# Side-chain changes in a minibinder against orotidine-5'-phosphate decarboxylase

The site on this bacterial orotidine-5'-phosphate decarboxylase posed a problem of mixed chemistry: acidic and basic side chains lay among small nonpolar patches and a loop with exposed backbone. A binder had to cover the patches while accommodating the charges around them. All structures and binding effects described here were inferred by computation, not observed.

Target sequence: MTRRVSFSRQLERAWQASNSTLCIGLDPRVDLLPASFSKSRDQVLGFCQSVVDRTAIYASAFKPNHAFFASQGLENELAELIHHIHEHPSEVPVILDAKRGDIGSTAEHYAIEAFERFGADAVTVNPFLGWDTVEPFLEYQDRGVFVLCRTSNEGSGWLQNQPATNQLYRQIAERVHSLHNPNIGLVVGATKLAELHEIRECAPMTTLLVPGVGAQGARAEDVIATGCNKDGAGVLINVSRGILHHDQSEDYLEGVEERARYYNKQTSIAGSQ

Starting binder sequence: MRLSDEQRDELEAILRQARKFRRWRRKRRRNRYRDRDDRRRDRDRDRRFRRYLRRNLERFLDRVRR

Predicted structure:
């Protein structure tokens, strides 16, 4: 039935084809839509589809954020957007950024939501409630799971840096590494370069999804130099606002494409074309 | 003896992307363009995507030759 290859294979093909570790965040803000798209929630799907069409060749992945759609009553449109991305000839994989975590059968329902309702190729998951709450997502053996490891927000250290002698983020990274599953990755904030280095040491080949470049002051080159694996890959650099919601352009979508091309170059492998 | 199963799957993916591109391009061409600039931009995007597919194929062939 399904024609999808495994997530890790999808990601590798897109990375090689785009020559880039760029992940484009699809986090639309209705109030920031350009004038040509009336600042209305019924314009969000068309805007995101246009962004995909203009940027797909520059990306290794797209990452729509569930909350940005759900808060506007746009979950059906999110499913349509993911279908649109899958029908695009570039076949760039989709990471649903949902940060789901819950116990018992609720976790199973969230896995169904991500992989069957939305059709995502991968999903972000919060491991705080225990590893058994991650396992329902892992039962979809052809799909990816990005486990929250070290987030970039200012308040993240309160819990994630404990205990001081064996921090939670290290324990999470070691757990994911021990599975030897190329479809399972980690979320690591771009502003946490020391921890990024430690996490790469704990998880030498694990794919790292790294939000926070640009918007939080982190530089893509530093993230790549710190976080890449021995093959010079394995890091997805996420950019959202810097591509979707730029300040001014009479031809707004041309500006989006120019921003995606700029970040594609900033996230390329040294010496690559 | 030419291609491993993995290499065959990779080649099939490249060919599938090319077929999708032809269908996607035909769908866009049925839509009326507003002006000459729309047509030029569409041709420019087509050229970039063909380069994208060519890069995919070239990398595949380089791996097969090893």
């Amino acid at each position: 039935m399904t024609r999808r290859v495994s997530f890790s294979r999808q990601l590798e093909r897109a990375w090689q084809a785009s020559n880039s570790t760029l992940c484009i965040g699809l986090d639309p803000r209705v109030d920031l839509l350009p004038a040509s798209f009336s600042k209305s929630r019924d314009q969000v799907l068309g805007f995101c589809q246009s962004v995909v069409d203009r940027t797909a060749i520059y990306a290794s992945a797209f990452k729509p954020n569930h909350a940005f759609f759900a808060s506007q009553g746009l979950e059906n449109e999110l499913a349509e957007l993911i279908h649109h991305i899958h029908e695009h000839p570039s076949e760039v994989p989709v990471i649903l950024d949902a940060k789901r975590g819950d116990i018992g059968s609720t976790a199973e329902h969230y896995a169904i939501e991500a992989f069957e309702r939305f059709g995502a190729d991968a999903v972000t998951v919060n491991p705080f409630l225990g590893w058994d709450t991650v396992e329902p997502f892992l039962e979809y053996q052809d799909r990816g799971v990005f486990v929250l490891c070290r987030t970039s927000n200012e308040g993240s250290g309160w819990l994630q840096n404990q205990p001081a002698t064996n921090q939670l983020y290290r324990q999470i990274a070691e757990r994911v590494h021990s599975l030897h599953n190329p479809n399972i990755g980690l979320v690591v904030g771009a502003t946490k370069l020391a921890e990024l280095h430690e996490i790469r040491e704990c998880a030498p080949m694990t794919t790292l999804l790294v939000p926070g470049v640009g918007a939080q002051g982190a530089r893509a080159e530093d993230v790549i130099a710190t976080g890449c694996n021995k093959d010079g890959a394995g890091v997805l650099i996420n950019v959202s606002r810097g591509i979707l919601h730029h300040d001014q352009s009479e031809d707004y979508l041309e500006g989006v494409e120019e921003r995606a091309r700029y970040y594609n170059k900033q996230t390329s492998i040294a010496g690559s074309q | 003896m030419r291609l491993s199963d993995e290499q065959r799957d990779e080649l099939e993916a490249i060919l599938r992307q090319a077929r999708k591109f032809r269908r996607w391009r035909r769908k866009r061409r049925r839509n009326r363009y507003r002006d000459r600039d729309d047509r030029r931009r569409d041709r420019d995007r087509d050229r970039r995507f063909r380069r994208y597919l060519r890069r995919n194929l070239e990398r595949f062939l380089d791996r097969v030759r090893r």

The 66-residue binder presented two helices to the site. Each mutant was made from, and compared with, the best design so far, called the template. Below, target residues are labelled as such; all others belong to the binder.

## Q17G/R41I

This mutant ranked far worse, with no reliable binding pose. On helix 1, Q17 had hydrogen-bonded to the backbone of target P89 and S90; on helix 2, R41 had formed a salt bridge with target D251. Neither replacement could supply those side-chain bonds, and glycine may also have destabilized the helix.

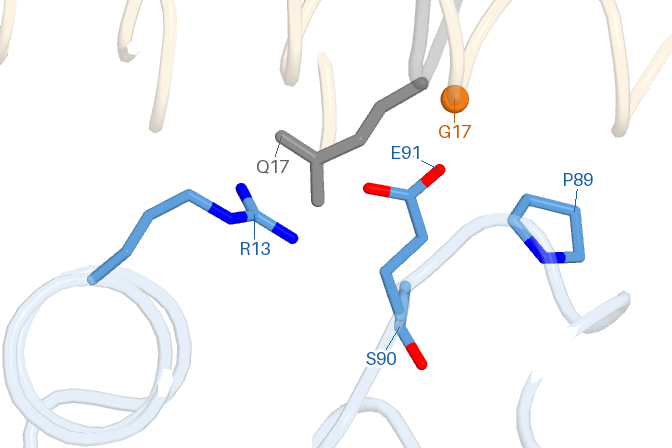
Q17G near target R13, P89, S90 and E91, with the old side chain in gray, the new in orange and target residues in blue. Throughout, dashed lines are the polar contacts of just the one model drawn; only those that persist from model to model count as bonds in the text.

## A13N/Q17R

The pair was computed to be favorable and became the template. A13 had only grazed the target, whereas N13 packed against and hydrogen-bonded to target R13. R17 bonded to the backbone of target R13 and S90. The pose shifted, adding salt bridges from D9 to target R9 and R13, and from K27 to target E87. Longer polar side chains probably helped bridge the gap, although their contributions were not separated.

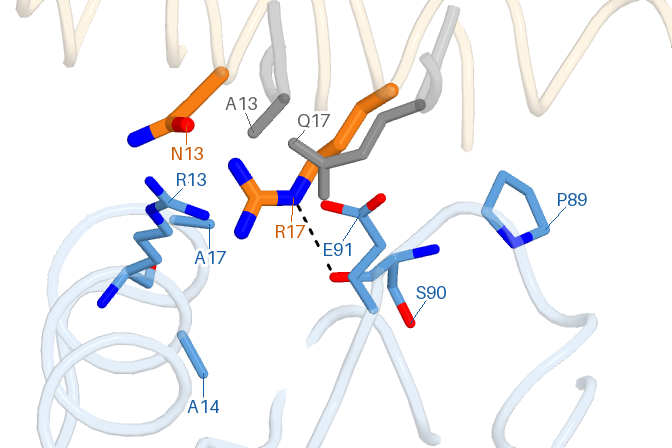
Q17R and A13N near target R13, A17, S90 and E91.

## E10A/Y52I

These mutations were computed to be strongly unfavorable, leaving no dependable pose. E10 had scarcely touched target Q16, while Y52 had packed against target A17 and I57. Exchanging that broad ring for a shorter, branched side chain was the likelier cause.

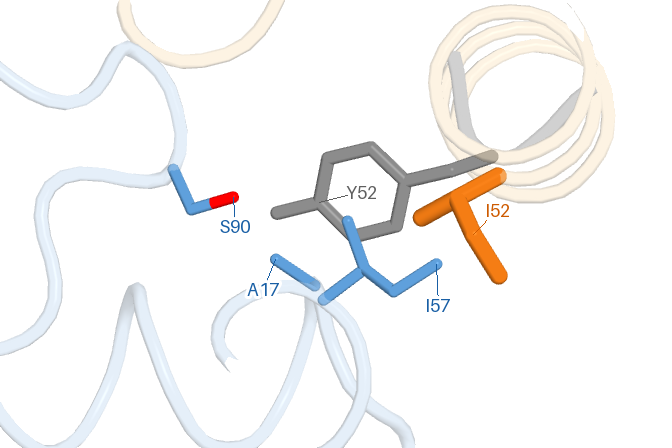
Y52I near target A17, I57 and S90.

## R17I/K20R/D35T

The ranking was essentially unchanged, and the template was retained. I17 gave up the backbone hydrogen bonds of R17. R20 kept the bond to the target H86 backbone and added one to that of target H88, plus a salt bridge with target E91, possibly offsetting the loss. Loop position 35 stayed clear of the interface.

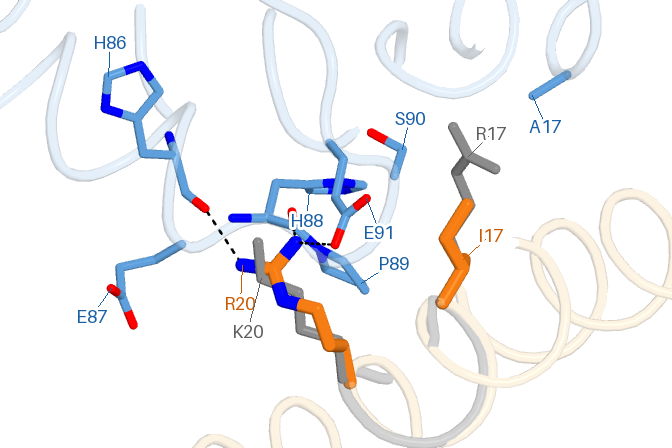
K20R and R17I near target H86, H88, P89, S90 and E91.

## F21I/K27L

The mutant ranked far worse and could not be placed with confidence. F21 had rested on target P89, and K27 had paired with target E87. Aromatic rings pack well against proline, so the loss of either the ring or the charge could have mattered.

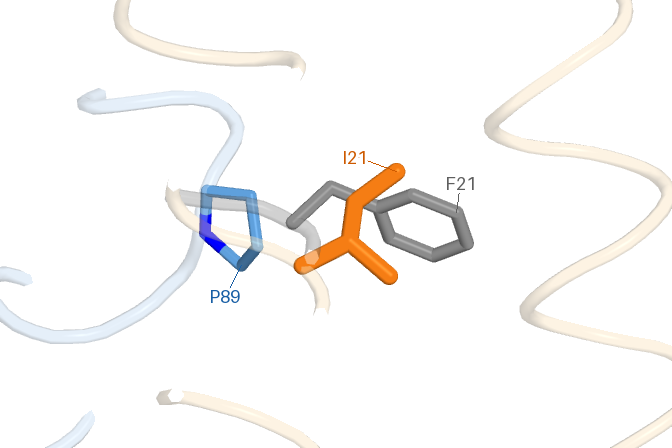
F21I beside target P89.

## E10D/K20Q/F21V

This combination also ranked far worse, without a credible pose. Position 10 had been peripheral, but K20 had bonded to the target H86 backbone and lain across target E87, P89 and E91. Glutamine removed its positive charge from these acidic surroundings, while valine removed the neighboring ring from target P89.

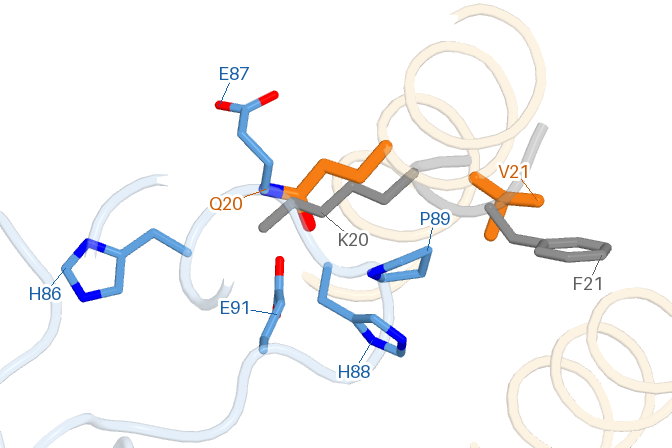
K20Q and F21V near target H86, E87, P89 and E91.

## R17H/R48Y

The change was computed to be highly unfavorable. H17 bonded to the backbone of target P89 instead of target R13 and S90. Y48 traded a salt bridge with target E257 for packing on target I57 and the H88–S90 loop. The pose shifted, costing D9 its salt bridge with target R13 and K20 its bond to target H86. The new ring may have gained its contacts by displacing the binder.

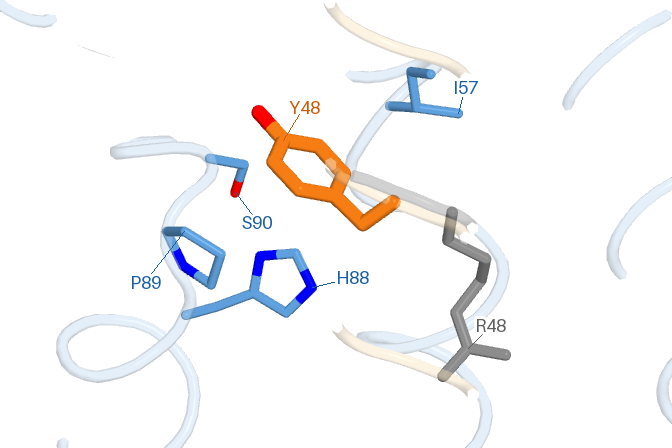
R48Y near target I57, H88, P89 and S90, with the old binder laid onto the new pose.

## R17V/F49G

A far worse ranking followed these mutations, and no convincing pose emerged. F49 had covered target I57, H88, P89 and S90, and glycine removed that side chain entirely. Valine could not reproduce the hydrogen bonds of R17, but the similar isoleucine had been tolerated alongside K20R, making F49G the stronger suspect.

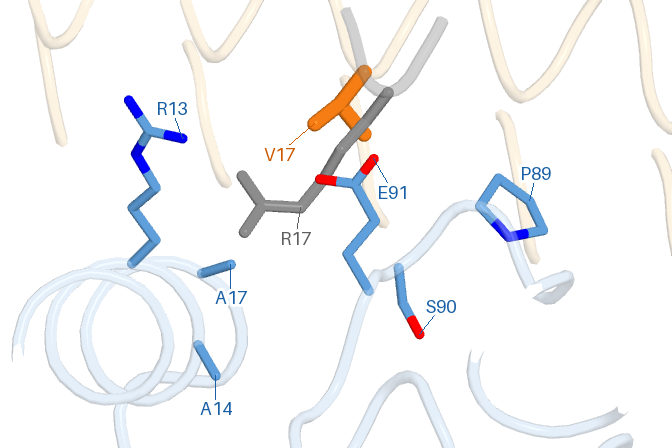
R17V near target R13, A17, S90 and E91.

## K20R/Y52Q

This mutant ranked far worse. R20 made the same contacts as in the earlier neutral mutant, which pointed toward Y52Q. Q52 hydrogen-bonded to the backbone of target A17 and I57 but no longer packed on the alanine, and W24 and F49 lost contact with target H88. The added bonds apparently could not replace an aromatic ring.

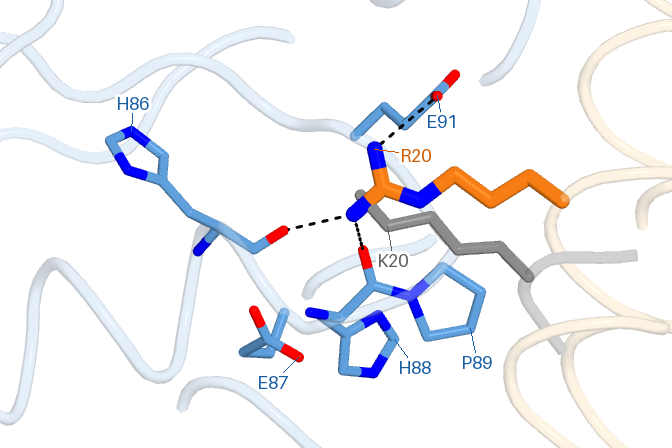
K20R near target H86, H88, P89 and E91.

## R16E/F21Y

The pair was computed to be unfavorable. E16 removed a like-charge approach to target R13 but forfeited the salt bridge with target E91. Y21 still packed on target P89. Elsewhere, R17 lost its backbone hydrogen bonds and K27 its salt bridge. Charge reversal near the glutamate was a plausible cause, though the added hydroxyl could not be excluded.

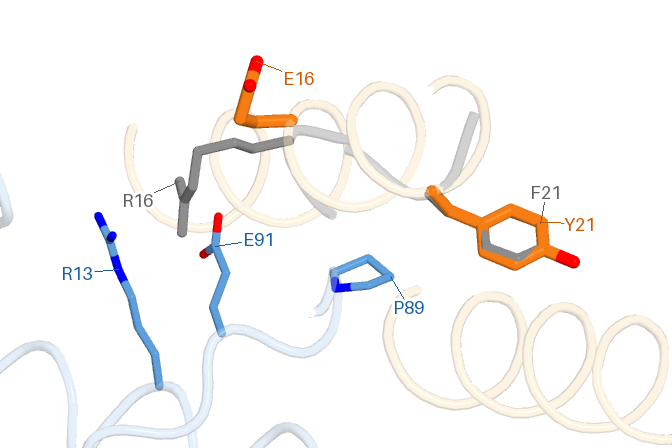
R16E and F21Y near target R13, P89 and E91.

## E10F/R45F

This mutant ranked better and became the template. R45 had only brushed target D53, whereas F45 packed on target H88, which F49 now left. W24 gained packing on target H84 and E87. Because F10 made no persistent contact in this model, the gain more likely came from the ring against the histidine.

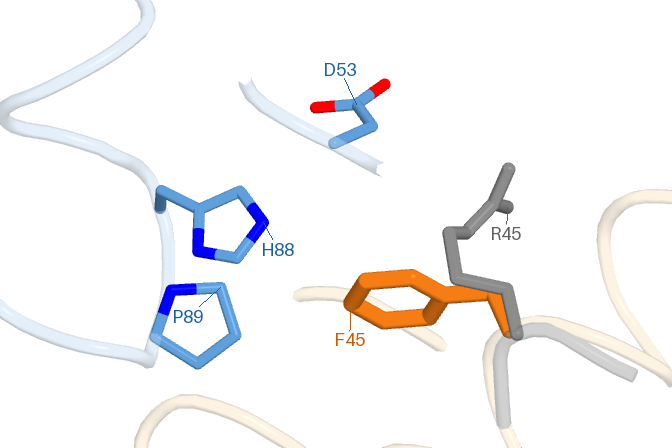
R45F near target D53, H88 and P89.

## D44R/Y52H

These mutations were computed to be neutral and were not adopted. R44 brought a previously noncontacting position close to the like charge of target R54. H52 kept the packing on target I57 but not on target A17, suggesting that a smaller ring could suffice.

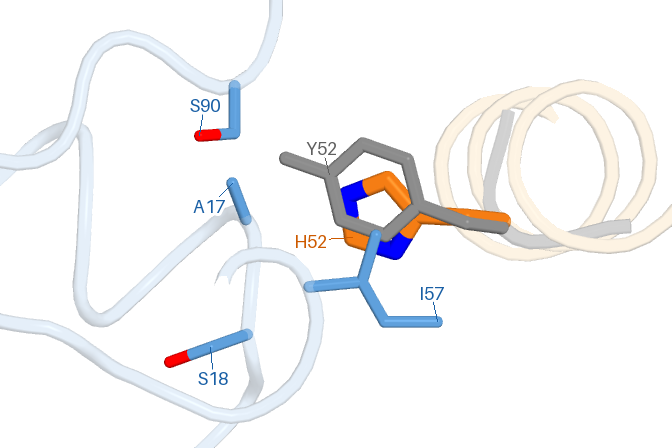
Y52H near target A17, S18, I57 and S90.

## R25Q/Y52H/N56M

Together these ranked better, giving a new template. H52 again packed only on target I57. N56 had packed on target A17 and bonded to its backbone; M56 offered packing alone, and position 25 remained outside the interface. Methionine's flexible nonpolar chain may have suited the alanine that the smaller ring left uncovered, but no mutant isolated it.

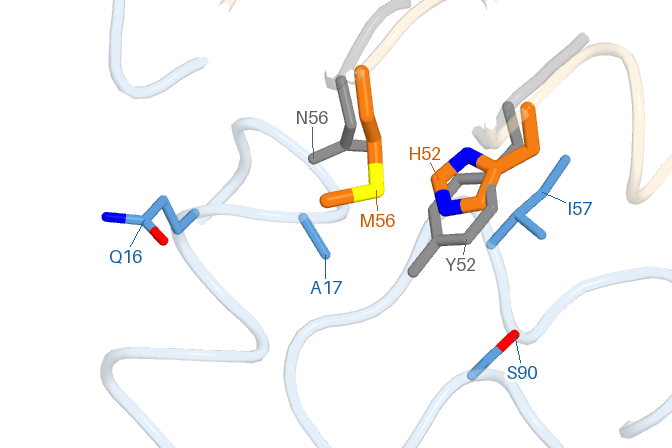
Y52H and N56M near target Q16, A17, I57 and S90.

## R41E/D44R

The ranking held level, so the template stood. Neither original residue had a stable target contact. E41 formed a salt bridge with target R54, while R44 packed against that same arginine, so attraction and repulsion may have cancelled.

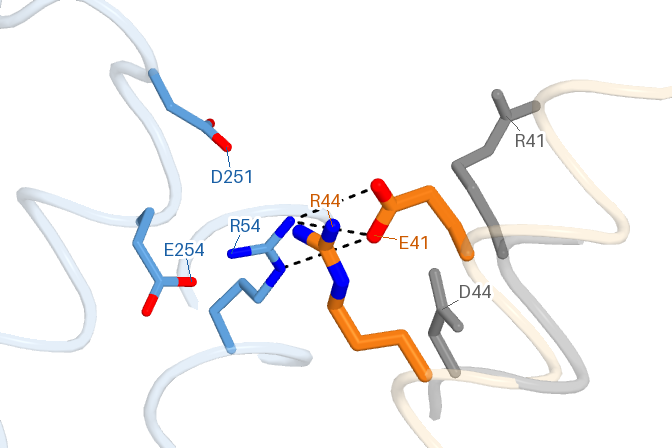
D44R and R41E near target R54, D251 and E254.

## R51E/R65F

No appreciable effect was computed, and the pair was not kept. Both helix 2 positions lacked lasting target contacts before and after mutation, consistent with their tolerance of very different chemistry.

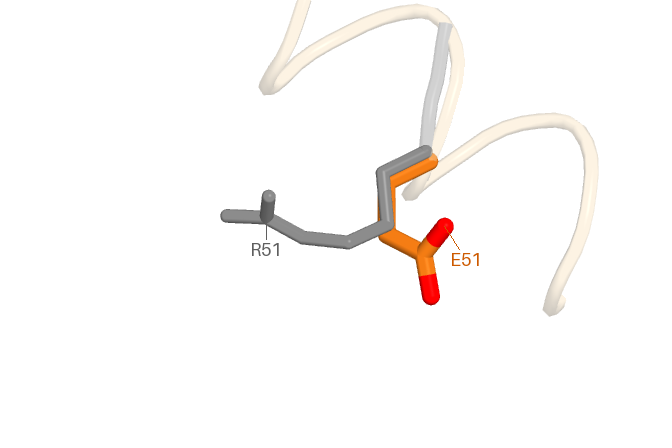
R51E, with no target residue near enough to be drawn.

## F10M/R17K/R48T

This mutant ranked level with the template, which was retained. M10 packed on target Q16, as F10 did in this template. K17 lost the bond to the target S90 backbone but preserved the salt bridge with target E91. T48 withdrew from target R54, giving up both packing and a like-charge contact.

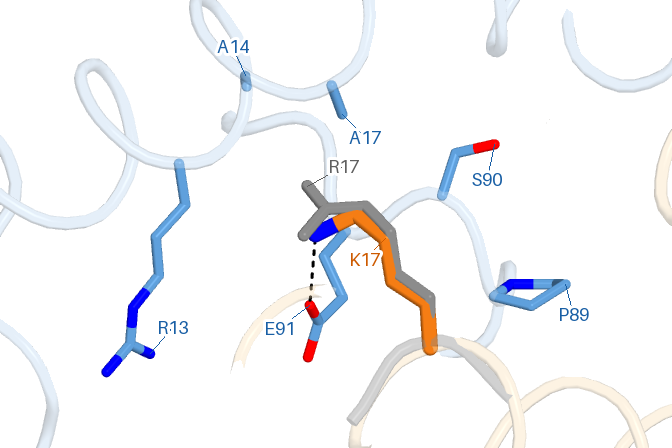
R17K near target A17, S90 and E91.

## R22E/Y33D

The two mutations were computed to be neutral and were not carried forward. Position 22 in helix 1 and position 33 in the loop made no sustained target contact with either their old or their acidic side chains.

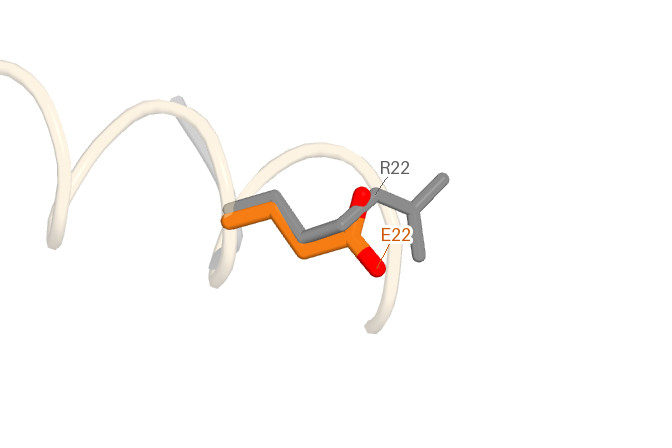
R22E, with no target residue within drawing range.

## The final design and the preferences of the site

The best design carried E10F/A13N/Q17R/R25Q/R45F/Y52H/N56M. It ranked far better than the starting binder, and its interface was predicted with confidence.

Final binder sequence: MRLSDEQRDFLENILRRARKFRRWQRKRRRNRYRDRDDRRRDRDFDRRFRRHLRRMLERFLDRVRR

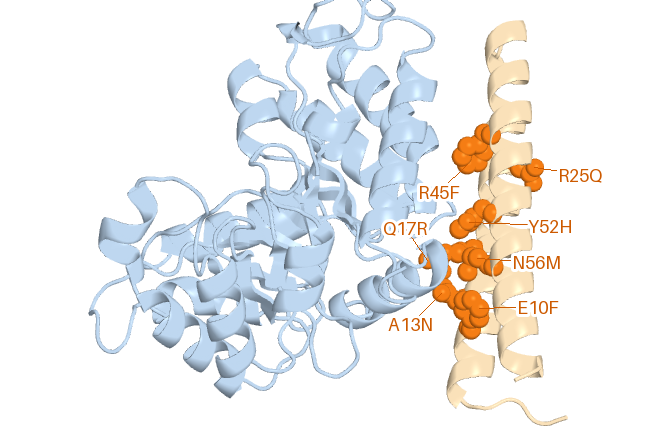
The final complex, with the target in pale blue, the binder in pale orange and side chains that differ from the start as orange spheres.

The predictions favored an aromatic cover for the target loop around H88 and P89, supplied by F21, W24, F45 and F49. Beside it, they favored a ring at position 52, tyrosine or histidine, against target I57, and nonpolar M56 against target A17.

Along helix 1, the preferred contacts were largely polar: D9 paired with target R9, N13 bonded to target R13 and Q16, and basic residues at 16, 17 and 20 lay near target E91, with R17 and K20 also bonding to the loop backbone. Position 17 tolerated lysine or isoleucine in some combinations, and mutations away from the interface generally mattered little.

Most evidence came from combined mutations, so individual assignments remained inferences. On that basis, the predictions argued against removing the rings at 21, 49 or 52, reversing the charge at 16, neutralizing position 20, or placing a bulky ring at 48.